Mutating a minibinder against a Prevotellaceae DUF7336 protein

The target is a DUF7336 domain-containing protein from Prevotellaceae.

Target sequence: MKKQKVFVLVQHGNDNQDYSSVDVAGVFHAKTAAKERIEEKKAEILGFYKEEYPDCYEVTEDEEEASWCCSCKSSPMFDELVLTEKEVE

Starting binder sequence: MNVKELEEALREILKELKKIGLKKGVLQQFKTKKVKVFAFYDNGILELFIREKEGIGLYYLLINKNGDVIKAKTDEGTELPVKSKVPKEILKPQ

Predicted structure:
Amino acid sequence: MKKQKVFVLVQHGNDNQDYSSVDVAGVFHAKTAAKERIEEKKAEILGFYKEEYPDCYEVTEDEEEASWCCSCKSSPMFDELVLTEKEVE
Amino acid sequence: MNVKELEEALREILKELKKIGLKKGVLQQFKTKKVKVFAFYDNGILELFIREKEGIGLYYLLINKNGDVIKAKTDEGTELPVKSKVPKEILKPQ
Repeated sequence: MKKQKVFVLVQHGNDNQDYSSVDVAGVFHAKTAAKERIEEKKAEILGFYKEEYPDCYEVTEDEEEASWCCSCKSSPMFDELVLTEKEVE
Repeated sequence: MNVKELEEALREILKELKKIGLKKGVLQQFKTKKVKVFAFYDNGILELFIREKEGIGLYYLLINKNGDVIKAKTDEGTELPVKSKVPKEILKPQ
């Protein structure tokens, strides 16, 4: 039986006091649809960091882990986008 | 992860920190086999933000300058009685 797959986009970040929440930013049947949402979320997150942390923000990517992160170099502030595959029966 | 698994993950995290070298006042990112870690050391306090790579677990550890884990909890606030002590040599920033 062929297994069906979906792509789950998760946003993980620190809210400045405690370990922050995880938000499911989307569930998609096609990787191309997930990539569109990822670009929207990247722009949103980057805009926030450019506004709030203009002197310390940095972007990192990890292709192996399918993750993108914006963080402040001099602060425990970060927001990470992670794309995962899930099997659906 | 349960407390035992988190303590095992912490040992692997500490090995990686020793390898890369802890930097004061800088958010450092790295991974081990099972977790992604954000680490921040300043004012005598080390914060570890830990995400499971293959699960949903999120953990926050607060470690003082003496290597004591003074807080360990999940993202939902569940306290985890971590007994491990961080070697002081790891807490000496470059």

All structures and binding effects described here were computed with a model, and none were measured.

Round 1 tried Leu58→Ala in the binder's fourth strand, and predicted binding was improved. Leucine had rested against the target's His12 and Val22, whereas alanine met Ser20 and Val22. Next door, binder Tyr59 gained a backbone hydrogen bond to Ser20, while binder Lys73 traded its salt bridge with target Asp18 for a hydrogen bond to that residue's backbone. The smaller side chain may have let the strand settle closer to the target. This design became the incumbent.

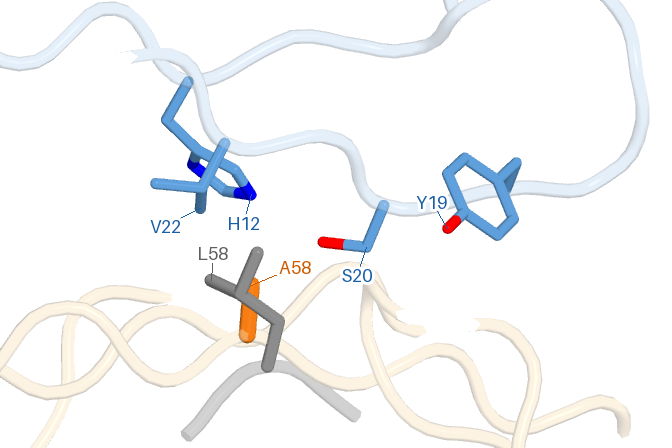
Leu58→Ala beside target His12, Tyr19, Ser20 and Val22, with the old side chain in gray, the new one in orange and target residues in blue. Here and below, any dashes link polar atoms that lie close in one sampled model; some don't hold up in repeat predictions, and the text doesn't count them.

Round 2 combined Ile45→Tyr with Ala58→Leu and ranked worse than the incumbent. Position 45, in the third strand, made no lasting contact with either side chain. Leucine returned to the target's His12 and Val22, and the hydrogen bonds just gained to Ser20 and Asp18 disappeared. That reversal points toward the leucine, although a cost from the tyrosine could not be excluded.

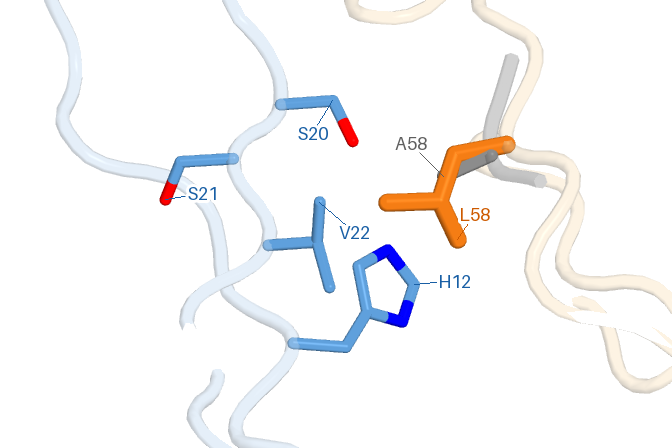
Ala58→Leu with target His12, Ser20, Ser21 and Val22.

In round 3, the loop mutation Val26→Thr was predicted to be neutral and was not kept. Both residues only grazed the target's Lys73. They are similar in size and branching, and the added hydroxyl found no partner on the target.

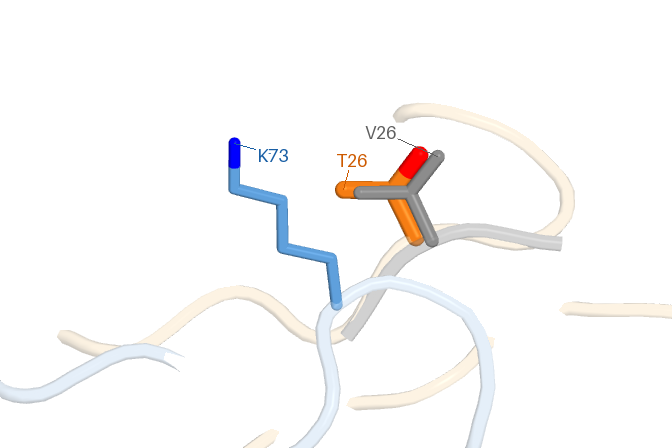
Val26→Thr near target Lys73.

Round 4 paired Lys31→His with Phe49→Val, and the variant scored far below the incumbent. From the first strand, lysine had formed salt bridges with the target's Asp62, Glu64 and Glu65. Histidine, shorter and mostly uncharged, managed only a hydrogen bond to Asp62 and contact with Glu65. In the third strand, phenylalanine had covered target Asn14, Tyr19, Ser20, Pro76 and Phe78, of which valine reached just Asn14 and Phe78. Either the lost charge pairing or the lost packing could have been costly, and their shares could not be separated.

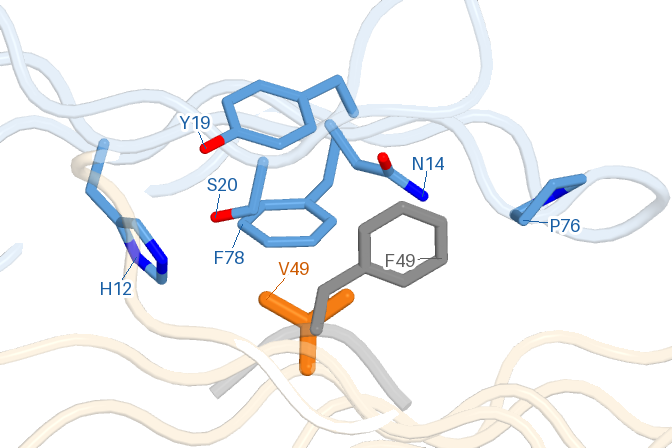
Phe49→Val with target His12, Asn14, Tyr19, Ser20, Pro76 and Phe78.

Round 5 introduced Glu79→Ile in a binder loop and left predicted binding unchanged. Neither residue engaged the target consistently, which probably explains why swapping a charge for a hydrophobic group mattered so little. The incumbent stayed.

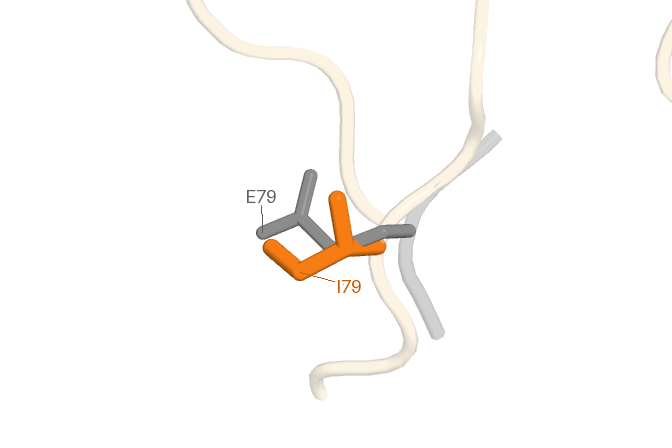
Glu79→Ile, with no target residue near enough to be drawn.

Val26→Phe and Phe49→Leu came together in round 6, which ranked lower. Despite its size, the ring at 26 still only brushed the target's Lys73. Leucine at 49 held on to target Asn14, Ser20 and Phe78 but let go of Tyr19 and Pro76. Backbone hydrogen bonds from binder Tyr59 to Ser20, and from binder Asp75 and Glu76 to Tyr19, were also lost. Together with round 4, this suggested that the patch suits a broad aromatic ring at 49, though neither round changed that position alone.

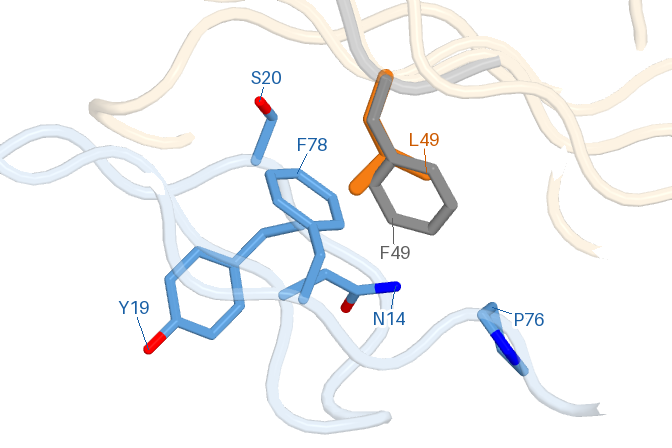
Phe49→Leu with target Asn14, Tyr19, Ser20, Pro76 and Phe78.

Round 7 tested Glu47→Gln in the third strand, and it scored level with the incumbent. Glutamate had sat close to the target's Asp18, a pairing of like charges. Glutamine removed that pairing but made only glancing contact with Asp18 and Pro76. Any repulsion there was apparently minor, and glutamate was retained.

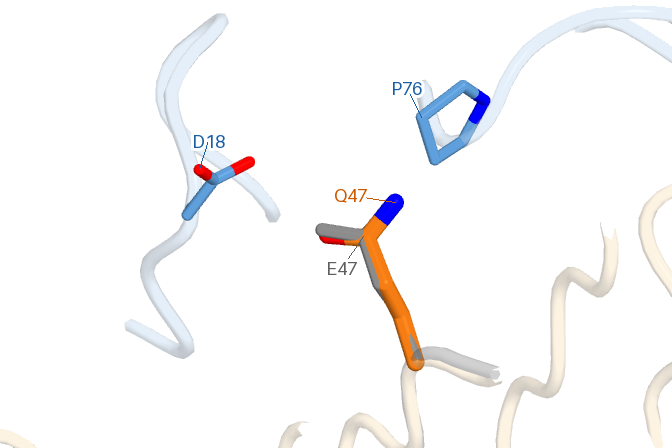
Glu47→Gln near target Asp18 and Pro76.

For Gly25→Thr, in round 8, the predicted effect was neutral. This loop position skimmed the target's Lys73 and Ser74 both before and after. Binder Glu76 lost its backbone hydrogen bond to target Tyr19 without an evident penalty. The threonine was not adopted.

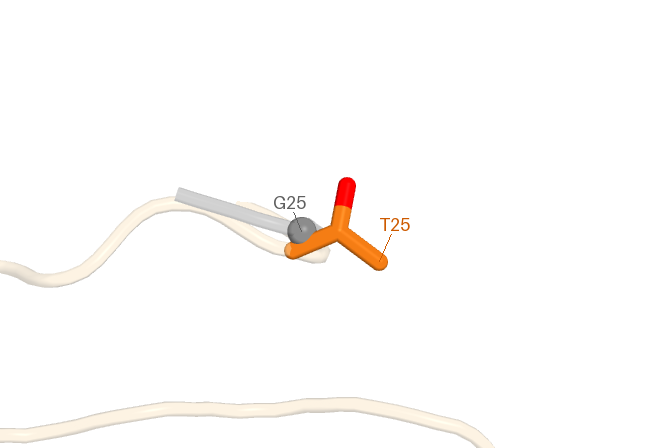
Gly25→Thr, with no target residue within drawing range.

Round 9 lengthened a loop side chain with Asp75→Glu and ranked about the same. Aspartate's backbone hydrogen bond to target Tyr19 gave way to faint contacts with Tyr19, Ser20 and Val22, and binder Ala58 slipped off Val22. These contacts seemed dispensable, but the mutation offered no reason to replace the incumbent.

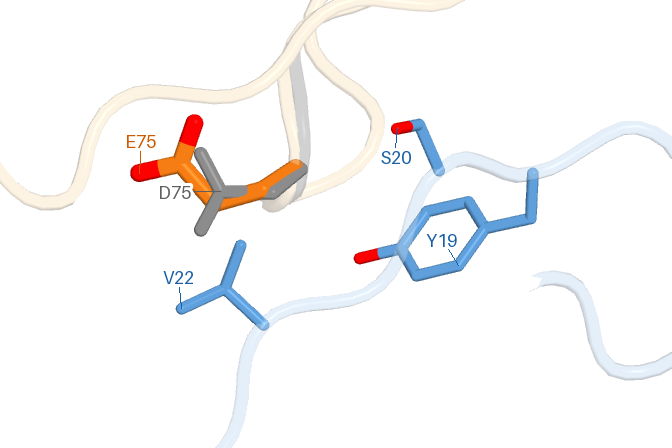
Asp75→Glu with target Tyr19, Ser20 and Val22.

Round 10 brought in Tyr59→Arg and Lys73→Arg, in the fourth and fifth strands, and the pair was predicted to be beneficial. Their own contacts did not explain why: position 59 kept its backbone hydrogen bond to target Ser20, and position 73 still bonded to the Asp18 backbone and lay against Tyr19. Elsewhere, binder Lys71 gained a salt bridge with Asp18, Arg51 packed against target Glu80, and Ile56 reached target Val10, while Leu27, Lys31 and Phe49 each shed a contact. Extra positive charge near an acidic loop, or a small shift in seating, may have helped. Both arginines were carried forward, with neither tested alone.

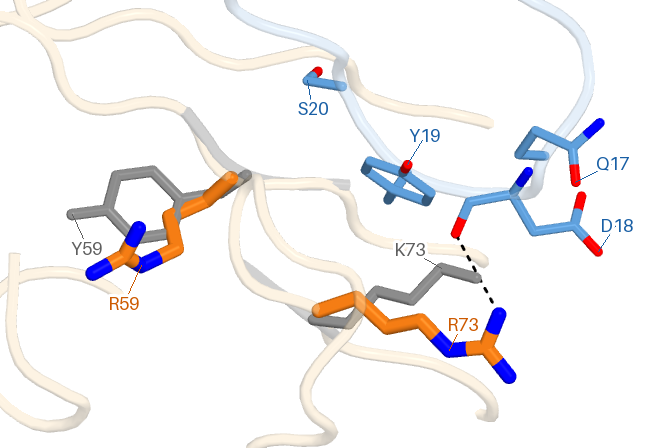
Tyr59→Arg and Lys73→Arg beside target Gln17, Asp18, Tyr19 and Ser20.

With Ile50→Thr and Arg51→His in round 11, predicted binding was sharply reduced. The model could no longer place the binder reliably, so there were no new contacts to interpret. Of these third-strand neighbors, Ile50 had been only marginally in touch with the target's His12 and Ser20. Arg51 had lain against target His12, Glu80 and Val82 and formed a salt bridge with Glu80. Losing its reach and charge was the likelier cause, although the threonine could also have disturbed the fold.

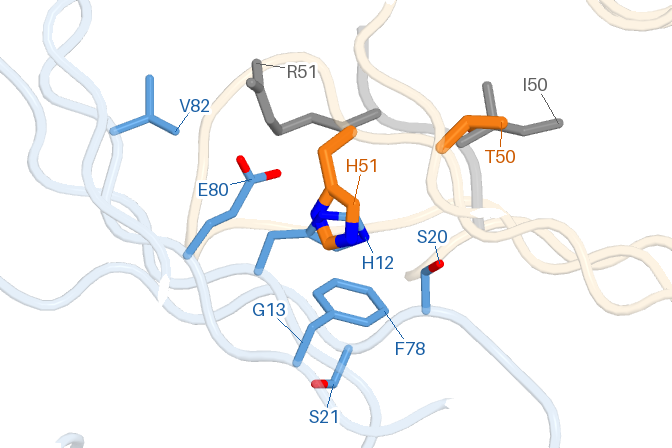
Ile50→Thr and Arg51→His laid onto the incumbent's pose, with target His12, Ser20, Phe78, Glu80 and Val82.

Round 12 revisited Val26→Thr and Glu47→Gln as a pair, and predicted binding was essentially unchanged. Threonine now sat more firmly against the target's Lys73, and glutamine again removed the like charge near Asp18 while just reaching Pro76. Two individually neutral mutations added up to no benefit, and neither was kept.

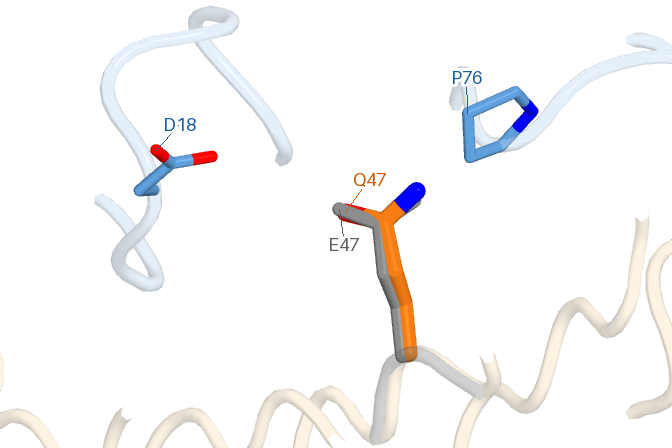
Glu47→Gln alongside target Asp18 and Pro76.

Phe40→Tyr, in the second strand, was the mutation for round 13 and ranked on a par with the incumbent. Tyrosine preserved the ring's packing against the target's Ser74, Ser75 and Pro76 and added a hydrogen bond to the Ser74 backbone. A new hydrogen bond often just replaces one made with water, which may be why it earned nothing here. Phenylalanine stayed.

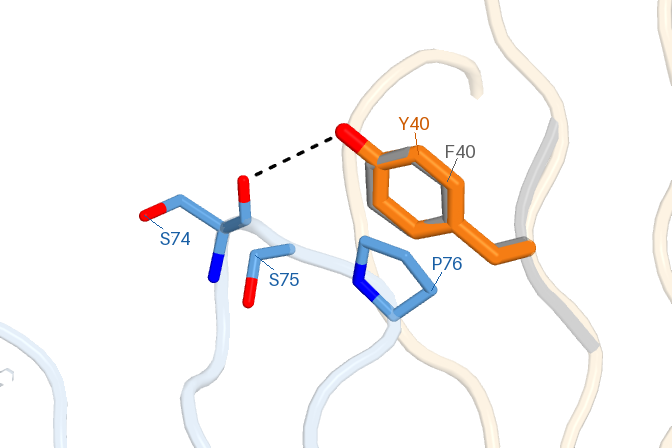
Phe40→Tyr against target Ser74, Ser75 and Pro76.

Round 14 placed Gly55→Gln in the loop between the third and fourth strands, and it scored above the incumbent. Glycine had made no persistent contact, and glutamine itself only grazed the target's Lys86. However, neighboring Glu54 gained a backbone hydrogen bond to Lys86 and binder Lys31 regained its packing on target Glu65, while Arg59 lost its bond to Ser20. Replacing a flexible glycine may have favored a loop shape that met Lys86 better. This variant took over as the incumbent.

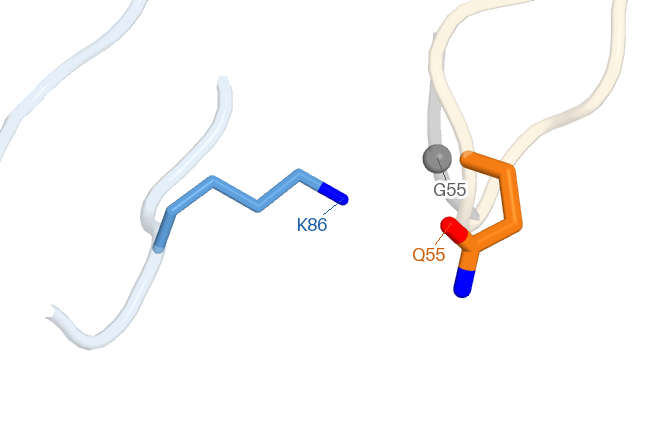
Gly55→Gln near target Lys86.

In round 15, Phe40→Tyr plus Ala58→Leu was predicted to be deleterious. Tyrosine behaved as before, packing on the same loop and bonding to target Ser74. Alanine had been lightly touching target His12, Ser20 and Val22, but the larger leucine held no stable contact at all. Binder Tyr60 gained a hydrogen bond to Asp18, and Glu54 lost its bond to Lys86. Since the tyrosine had been neutral alone, and leucine had ranked below alanine in rounds 1 and 2, bulk at 58 was the probable problem.

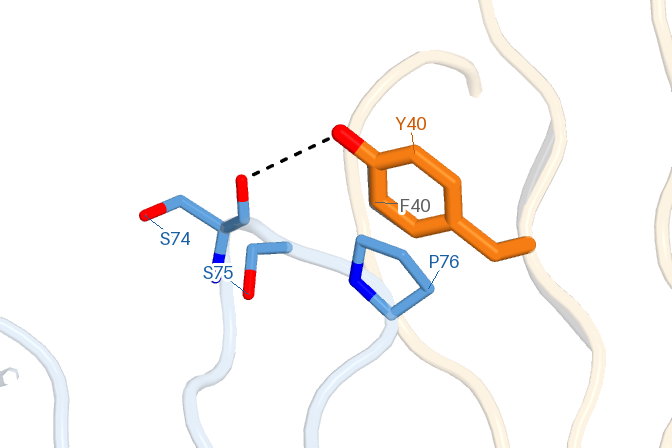
Phe40→Tyr with target Ser74, Ser75 and Pro76.

Round 16 made the second-strand mutation Phe38→Gln, which ranked worse. The ring had spanned the target's His12, Cys69, Phe78 and Glu80, whereas glutamine touched only Phe78. Binder Arg51 also stopped packing against Glu80, and Arg73 lost its hydrogen bond to the Asp18 backbone. A flexible, polar side chain appeared to be a poor substitute for a flat hydrophobic face on this part of the target's sheet.

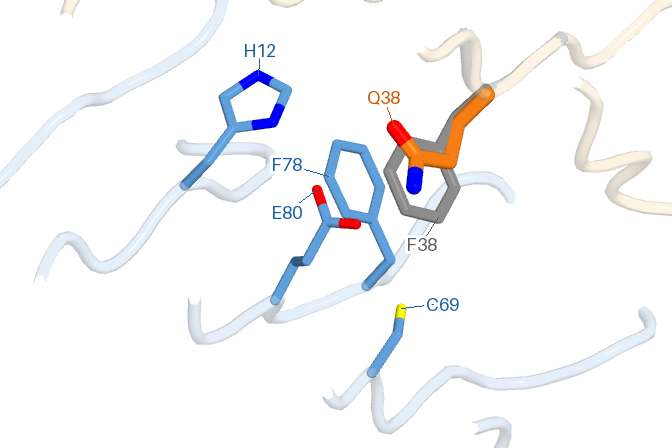
Phe38→Gln with target His12, Cys69, Phe78 and Glu80.

Predicted binding was reduced by Glu47→Tyr in round 17. Glutamate had been at the fringe of the target's Pro76, while tyrosine leaned on Asp18. Binder Leu27, Phe49 and Leu62 all picked up packing contacts, but Arg73 lost its bond to the Asp18 backbone. Because glutamine had been tolerated here, the ring's bulk was a more plausible culprit than the missing charge. More contacts did not mean a better prediction.

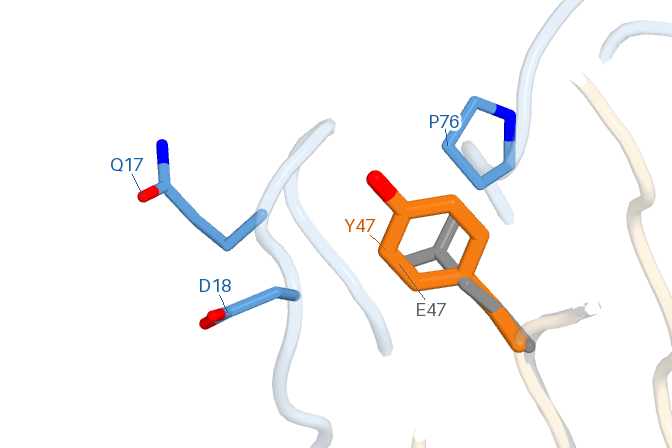
Glu47→Tyr beside target Gln17, Asp18 and Pro76.

Round 18 tried Arg51→Phe, and the variant ranked far lower. As in round 11, no dependable binding arrangement emerged, but this time position 51 had been changed alone. Phenylalanine offers hydrophobic surface, yet cannot replace arginine's salt bridge with the target's Glu80. The two rounds suggested that this site needs a long, positively charged side chain that can also lie across His12 and Val82.

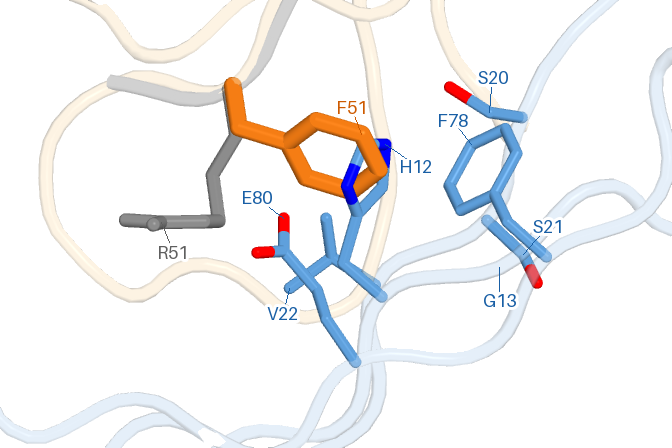
Arg51→Phe laid onto the incumbent's pose, with target His12, Ser20, Val22, Phe78 and Glu80.

The best design overall was the incumbent from round 14, carrying Leu58→Ala, Tyr59→Arg, Lys73→Arg and Gly55→Gln. It ranked far better than the starting binder, and its interface was predicted with confidence.

Final binder sequence: MNVKELEEALREILKELKKIGLKKGVLQQFKTKKVKVFAFYDNGILELFIREKEQIGARYLLINKNGDVIKARTDEGTELPVKSKVPKEILKPQ

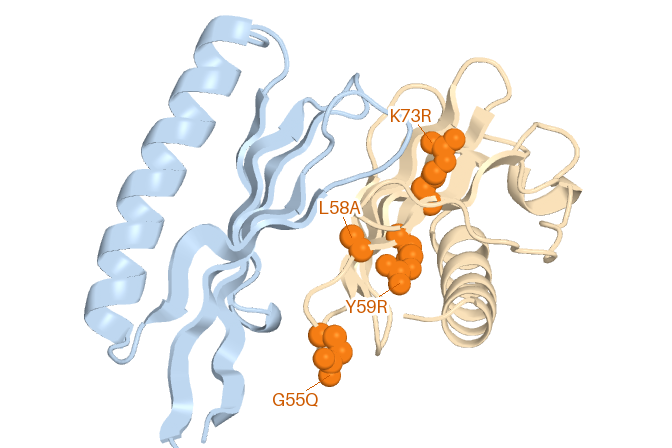
The final complex, with the target in pale blue, the binder in pale orange and the side chains that differ from the start as orange spheres.

Against this target, the predictions favored aromatic packing flanked by positive charge. The clearest requirements were binder Arg51, paired with target Glu80, and Phe38, covering His12, Cys69, Phe78 and Glu80. Phe49 on the patch around Pro76 and Phe78, and Lys31 against Asp62, Glu64 and Glu65, also looked worth keeping, though that evidence came from double mutations. Position 40 accepted either phenylalanine or tyrosine. The modelled interface also included salt bridges from binder Lys36 to Glu80, Lys53 to Glu65 and Lys71 to Asp18, and hydrogen bonds from Leu27 to target Lys73 and Gln29 to Thr60, but none of those binder residues was mutated.

Around that core, the predictions favored a small residue at 58, glutamine over glycine at 55, and the arginine pair at 59 and 73. The single mutations tried at 25, 26, 75 and 79 made little difference, as did glutamine at 47. They argued against leucine at 58, tyrosine at 47, giving up the rings at 38 or 49, and above all replacing the arginine at 51.